Side-chain replacements in a minibinder against a Chloroflexota HicA-family toxin

The starting design was a 90-residue helical minibinder, set against the strands and an adjoining helix of its target, a HicA-family addiction module toxin from Chloroflexota. All complexes were modeled, so structures and binding outcomes alike were predictions rather than measurements.

Target sequence: MTRLPQIKGDRLVKALQKKDWYIDRSHGSHVIMRNDNKPGSKVVIPVHNKPIKPGILSNILKTTELTIEEIKGLL

Starting binder sequence: QNLNLSEDQPSDAYLDFTDQIVDLLAAGASTSAIEQVFIYYYKFLAQYWDLDDMKDFIKHMAKESGLGISKKKVKKALKLLKEVAKELDQ

Predicted starting complex, target first:
């Protein structure tokens, strides 16, 4: 298992958009994304000037069913 | 009804928490009722989001809710969250 990358939220949002996740809504620094092919699934991504915490990133990868390698390829 | 925090996705819990706080503010709920929700969710959510994240999310969701929640009520709730966080982080 590879190390979790240092990814900022804005880059993660763009990467997920390439995998059919869309921005459902945003509130302040929070972007909520959904995917119509995965009903009920949601991810809340904090968009800051610093990388997403490893725990959030790990959970987002699990929820979106994407590997670290897939995300890196979309950056 | 509250989610089982040990088995739910953090994003679902975070939305649930934030929605509940906004709804309580709109309903004119007591400080005690709001505090109980903060206490239930805080330790779980703090694993994933900073206190500043939580404050930002509540503030903007309340402002953008269309429910007419006063800025004063929101500010009071955010101050309460800071106090709860201080107690639980010890």
């Amino acid at each position: 298992m590879t190390r979790l990358p240092q990814i900022k939220g804005d880059r993660l949002v763009k990467a997920l958009q390439k995998k059919d996740w869309y921005i459902d809504r945003s509130h302040g620094s929070h972007v909520i994304m959904r995917n119509d092919n995965k009903p009920g699934s949601k991810v809340v991504i904090p968009v800051h000037n610093k990388p997403i915490k490893p725990g959030i990133l790990s959970n987002i990868l699990k929820t979106t069913e994407l590997t670290i390698e897939e995300i890196k390829g979309l950056l | 009804q509250n989610l089982n925090l040990s088995e739910d996705q953090p994003s679902d819990a975070y939305l649930d928490f934030t929605d509940q706080i906004v709804d309580l503010l709109a309903a004119g709920a007591s400080t005690s009722a709001i505090e109980q929700v903060f206490i239930y969710y805080y330790k779980f959510l703090a694993q994933y989001w900073d206190l500043d994240d939580m404050k930002d999310f509540i503030k903007h969701m309340a402002k953008e809710s269309g429910l007419g929640i006063s800025k004063k009520k929101v500010k009071k709730a955010l101050k309460l969250l800071k106090e709860v966080a201080k107690e639980l982080d010890q």

Binder helix 1 lay against the target's strands, with S11, Y14 and L15 gathered around target V44 and D12 paired with target K42. Y48 in helix 2 and the following W49 met target I56, while binder D50 formed salt bridges with target K50 and K53. Helix 3 faced target H27, H30 and H48. Each design was made from, and compared with, the best one so far, called the template. All replacements were in the binder.

Design 1. Following Y48D, the target was predicted to be bound far more weakly than by the template. The tyrosine had rested against target G55 and I56, and the variant could not be placed reliably. A short, charged side chain probably suited this nonpolar patch poorly.

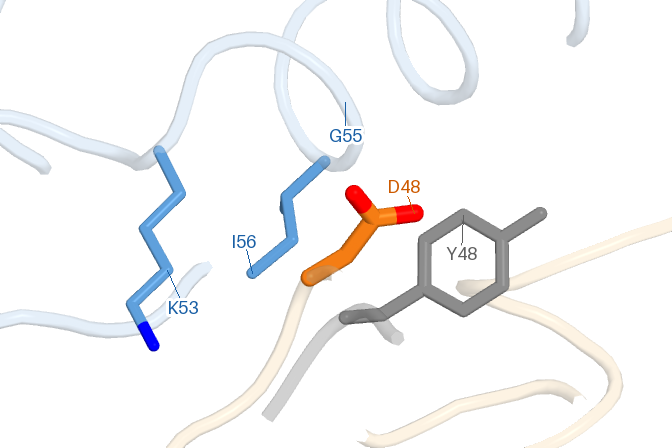
Y48D beside target K53, G55 and I56, with the old side chain in gray, the new one in orange and target residues in blue. These views use one predicted model apiece and draw its polar contacts as dashes; the text counts only contacts that most of the models share.

Design 2. D12N/L15F/E64R greatly impaired predicted binding. N12 gave up the salt bridge and only grazed target K42. F15 still met target I32, K42 and V44, and R64 still hydrogen-bonded to target H27. Other contacts were lost, including those of binder D50 with target K53 and binder D56 with target H30, suggesting a wider disturbance.

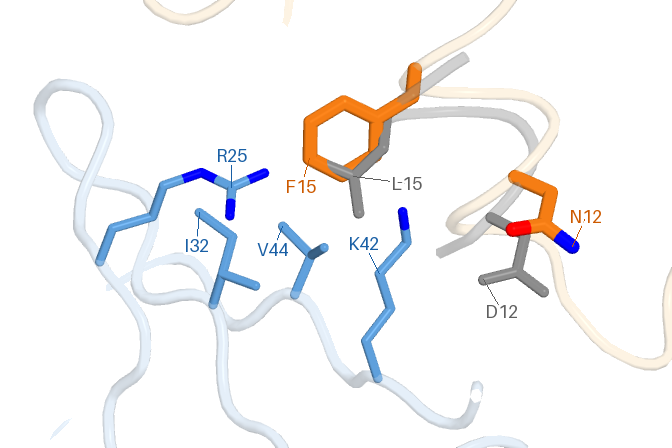
L15F and D12N with target R25, I32, K42 and V44.

Design 3. The D12Y/D53E replacements were roughly neutral for computed affinity. Y12 traded the salt bridge for packing against target K42 and a hydrogen bond to the target G40 backbone. E53 kept the hydrogen bond to target H48 and added packing there. The salt bridge thus appeared replaceable, but the template was retained.

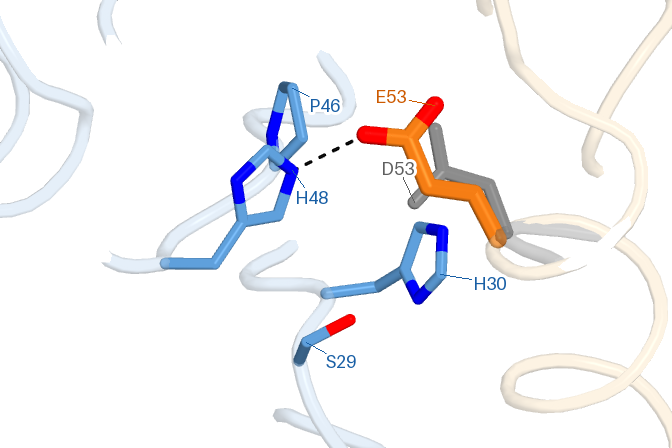
D53E with target S29, H30, P46 and H48.

Design 4. With P10S/D53E/D56S swapped in, the design became a far weaker predicted binder, with no dependable pose. P10 had touched target N59, and D56 had hydrogen-bonded to target S29 and H30, which a shorter serine might not reach. Since D53E had been tolerated in design 3, the serines were the likelier causes.

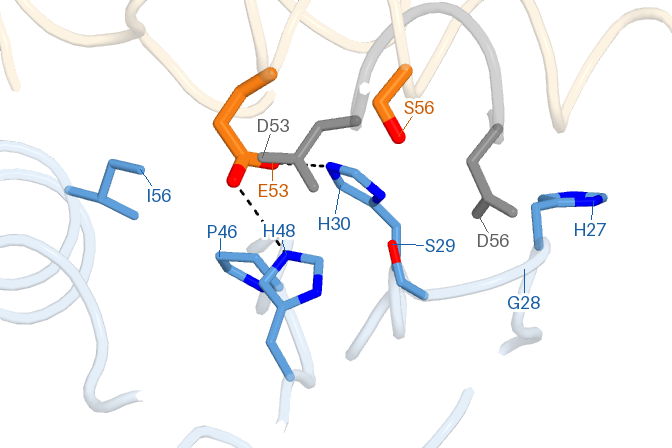
D53E and D56S near target S29, H30 and H48.

Design 5. Given L15W/Y48Q/D53N, the variant was expected to fall far short of the template, and its placement was uncertain. Tryptophan may have crowded the leucine's site on target I32, K42 and V44, glutamine removed the ring beside target I56, and asparagine removed the charge beside target H48. Their effects could not be separated.

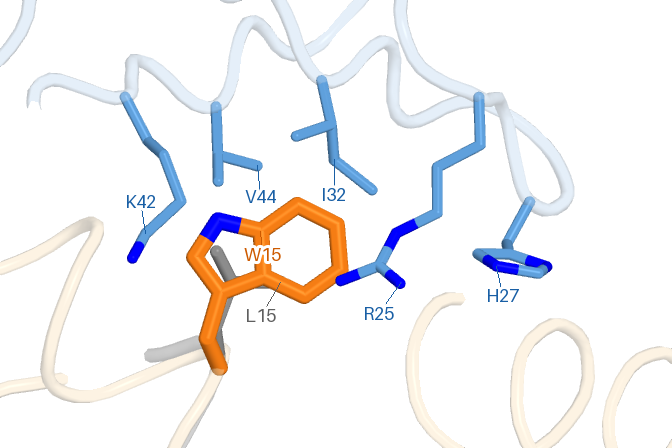
L15W, laid onto the template's pose, near target I32, K42 and V44.

Design 6. For the L15F/D53Q variant, modeled binding was much worse, and no convincing complex emerged. Every design so far with an aromatic residue at binder position 15 had fared badly, hinting at limited room on the target's strands, though glutamine in place of the acid facing target H48 may also have contributed.

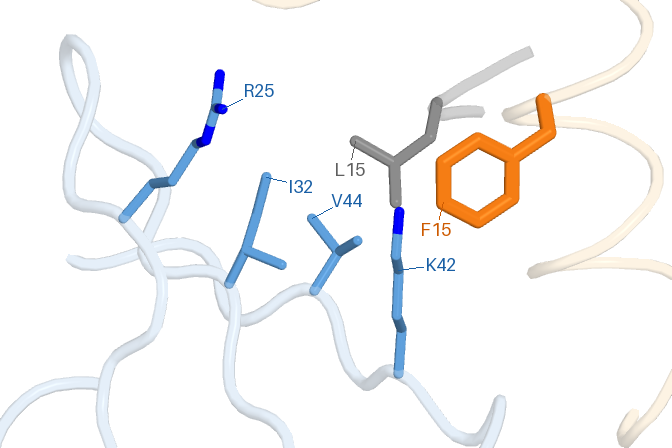
L15F with target R25, I32, K42 and V44.

Design 7. Following E64D, the target was predicted to be bound better than by the template. Aspartate kept the hydrogen bond to target H27 and also packed against that residue. Being one methylene shorter, it plausibly held the same charge in a snugger, less mobile contact. This design became the template.

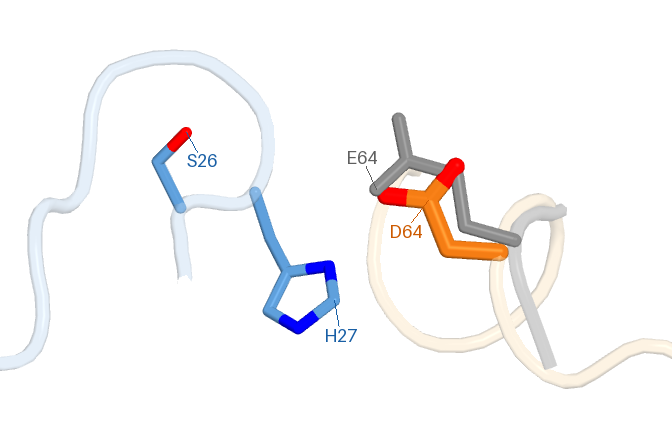
E64D with target S26 and H27.

Design 8. D8Y/S11W/W49D severely impaired predicted binding and left the pose unresolved. In the template, D8 formed a salt bridge with target K62, S11 hydrogen-bonded to the target V44 backbone, and W49 covered target P46 and I56. Losing a charge pair, enlarging a closely fitted serine and putting an acid on nonpolar surface were all plausible causes.

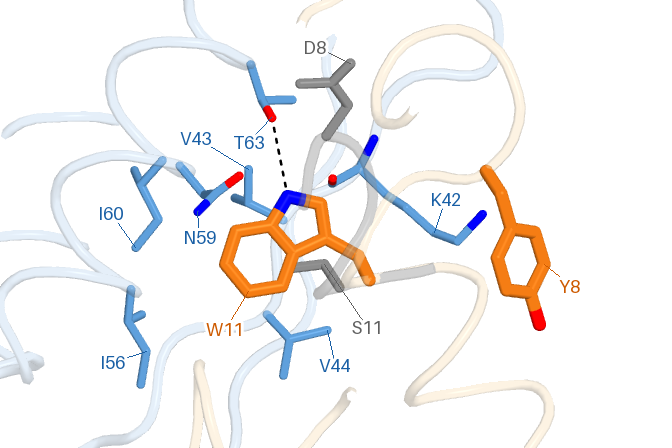
S11W and D8Y near target V43, V44 and N59.

Design 9. The P10Y/D56Y replacements sharply reduced computed affinity, and no reliable placement was found. P10 had sat against target I56 and N59, and D56 had hydrogen-bonded to target S29 and H30. Either site may have been too confined for tyrosine.

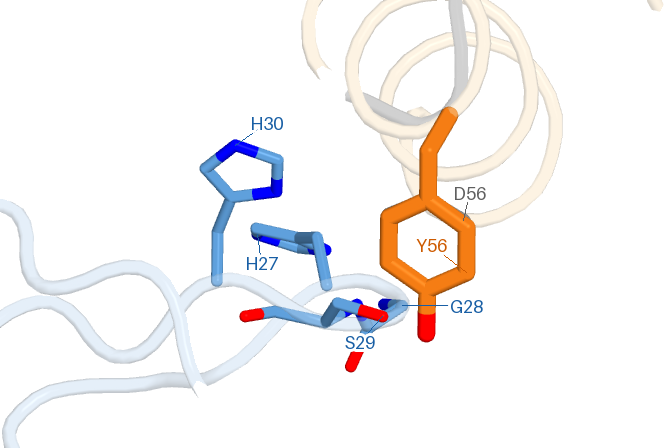
D56Y, laid onto the template's pose, near target H27, G28, S29 and H30.

Design 10. With D8E/Y14L/Y48A swapped in, the design ended up a much weaker predicted binder of uncertain pose. D8E preserved the charge that had faced target K62. The likelier liabilities were leucine, which could not reproduce the Y14 hydrogen bond to target H30, and alanine, which offered little cover for target G55 and I56.

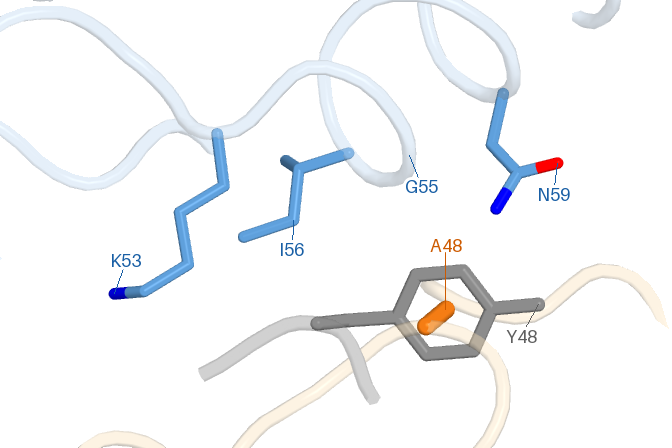
Y48A with target K53, G55, I56 and N59.

Design 11. Given D50Q/D53H, the variant was expected to bind far less well than the template. Q50 lost the salt bridges to target K50 and K53 and found no lasting partner. H53 still hydrogen-bonded to target H48, but the bond from binder D56 to target H30 disappeared. Removing negative charge near the target's lysines was probably costly.

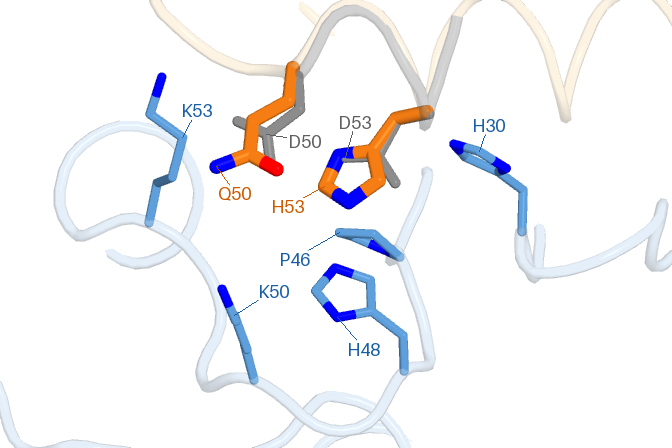
D53H and D50Q near target H48, K50 and K53.

Design 12. For the F57W variant, the interface was predicted to bind much worse. Tryptophan reached the same target residues as phenylalanine, H27, H30, I32 and V44, but binder D56 lost its hydrogen bond to target H30. The larger ring may have disturbed the fit around that histidine.

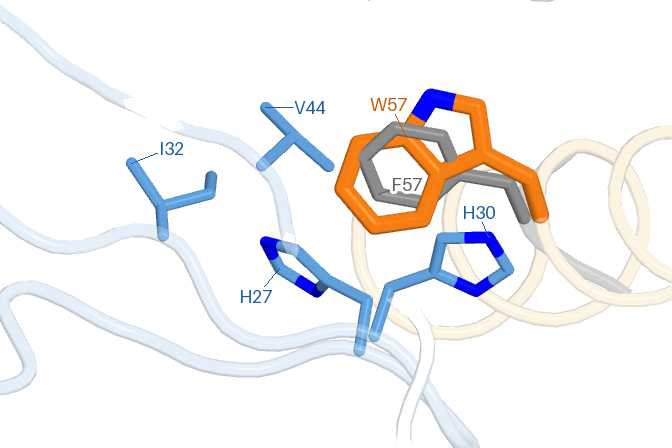
F57W with target H27, H30, I32 and V44.

Design 13. Following W49Y, the target was predicted to be bound about as well as by the template, which was retained. Tyrosine covered target P46 and I56 as tryptophan had, so either ring seemed adequate. Elsewhere, binder E7 and D8 lost bonds to target N59 and K62, respectively, while binder Q9 gained one to target T63.

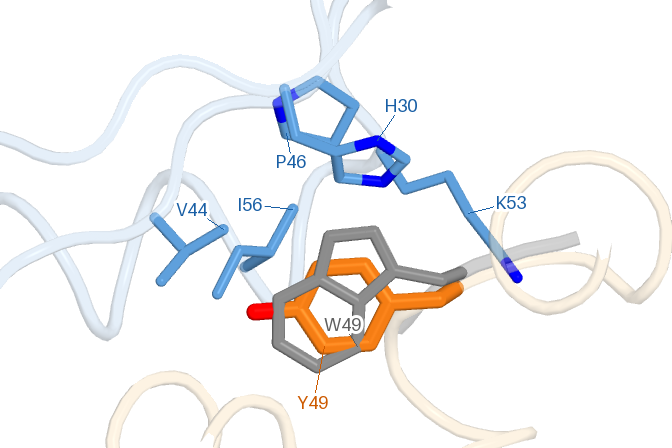
W49Y near target V44, P46 and I56.

Design 14. D50T/D64N impaired predicted binding. T50 touched target K53 but could form no salt bridge, and N64 kept the hydrogen bond to target H27 without the packing. Binder D56 again lost its bond to target H30. The result was consistent with a preference for acids at one or both replaced positions.

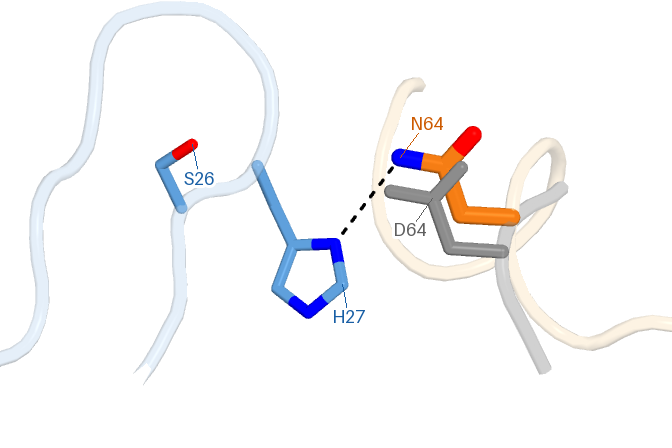
D64N with target S26 and H27.

Design 15. The Y14N/F57G replacements greatly reduced computed affinity, and the binder had no well-defined position. Both rings had lain against target H30 and V44. Their removal probably stripped the center of the interface, and glycine may also have destabilized helix 3.

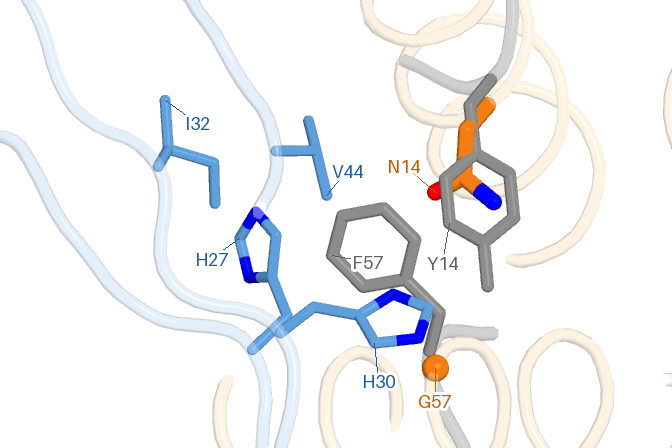
F57G and Y14N with target H27, H30, I32 and V44.

Design 16. With Y48D/D64S swapped in, the design was a far weaker predicted binder and could not be positioned with confidence. Y48D alone had done the same in design 1, presumably by spoiling the contact with target G55 and I56, so little could be learned about serine opposite target H27.

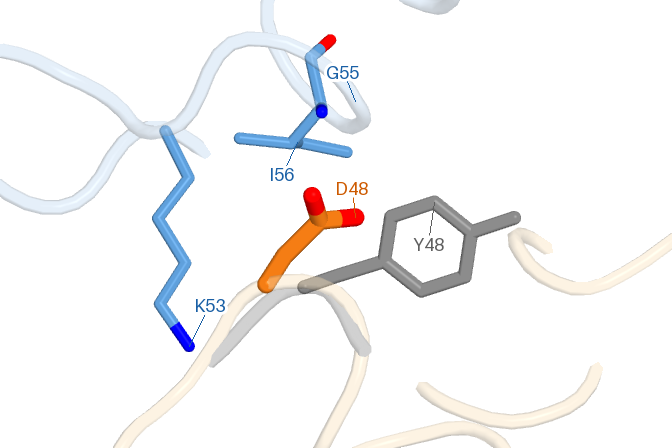
Y48D, laid onto the template's pose, with target K53, G55 and I56.

Design 17. Given D56N/F57L/D64E, the variant was expected to fall short of the template. N56 kept hydrogen bonds to target S29 and H30, while L57 touched target H27 and H30 but no longer I32 or V44. E64 lost the packing against target H27, undoing the gain of design 7, which could account for part of the decline.

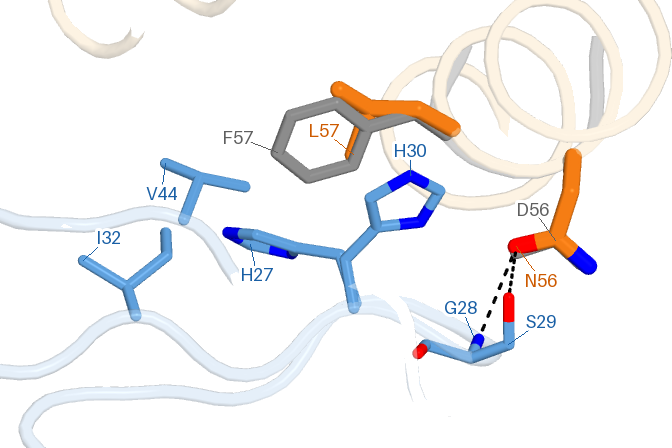
D56N and F57L near target H27, S29, H30, I32 and V44.

Design 18. For the K55L/F57L variant, modeled binding was better. Neither residue at binder position 55 engaged the target consistently, and L57 retained only the contact with target H30, so the contacts did not explain the gain. Leucine at 57 was evidently tolerated, making it a less likely culprit in design 17. Both replacements were carried into the template.

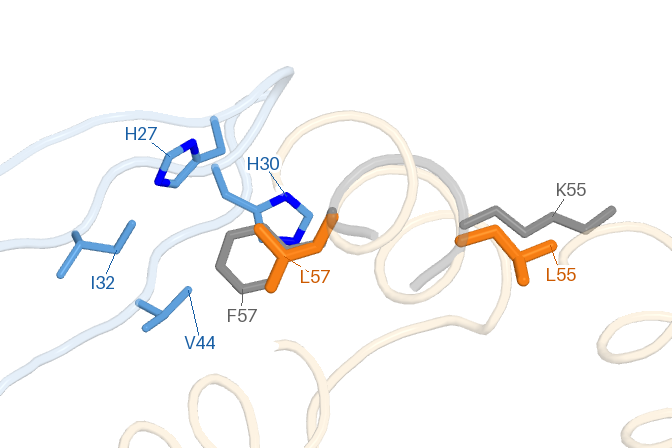
F57L and K55L with target H27, H30, I32 and V44.

Design 19. Following Q9N/P10V/F17M, the target was predicted to be bound better than by the template. V10 touched target N59 as proline had, and binder positions 9 and 17 made no persistent target contact before or after. Binder E7 gained a salt bridge to target K62, W49 reached target H30, and Y48 left target I56 while bonding through its backbone to target K53. The gain may have reflected this reseating, though no single replacement could be credited. All three were kept.

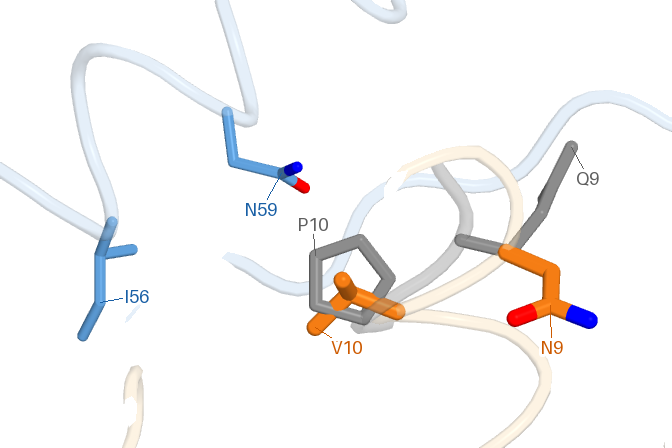
P10V and Q9N with target I56 and N59.

Design 19 was the best overall. It carried Q9N/P10V/F17M/K55L/F57L/E64D, had a confidently modeled interface, and was predicted to bind far better than the starting design.

Final binder sequence: QNLNLSEDNVSDAYLDMTDQIVDLLAAGASTSAIEQVFIYYYKFLAQYWDLDDMLDLIKHMAKDSGLGISKKKVKKALKLLKEVAKELDQ

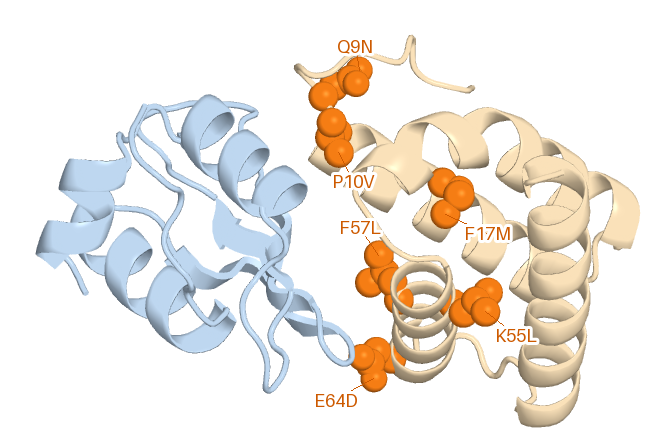
The final complex, with the target in pale blue, the binder in pale orange and side chains that differ from the start as orange spheres.

The predictions favored a core of binder S11, Y14 and L15 around target V44, an aromatic residue at binder 49 over target P46 and I56, and tyrosine at binder 48 beside the target helix. Binder position 57, next to target H30, accepted leucine or phenylalanine, and position 10 accepted valine or proline. Around this core they favored acids: binder D50 opposite target K53, aspartate or glutamate at 53 opposite target H48, D56 at target S29 and H30, and the short D64 at target H27.

The clearest changes to avoid, each tested alone, were aspartate at binder 48 and tryptophan at 57. Combined replacements argued more tentatively against bulky rings at binder 10, 11, 15 and 56, against removing the ring at 14 or 49, and against neutralizing the acids at 50, 53, 56 and 64.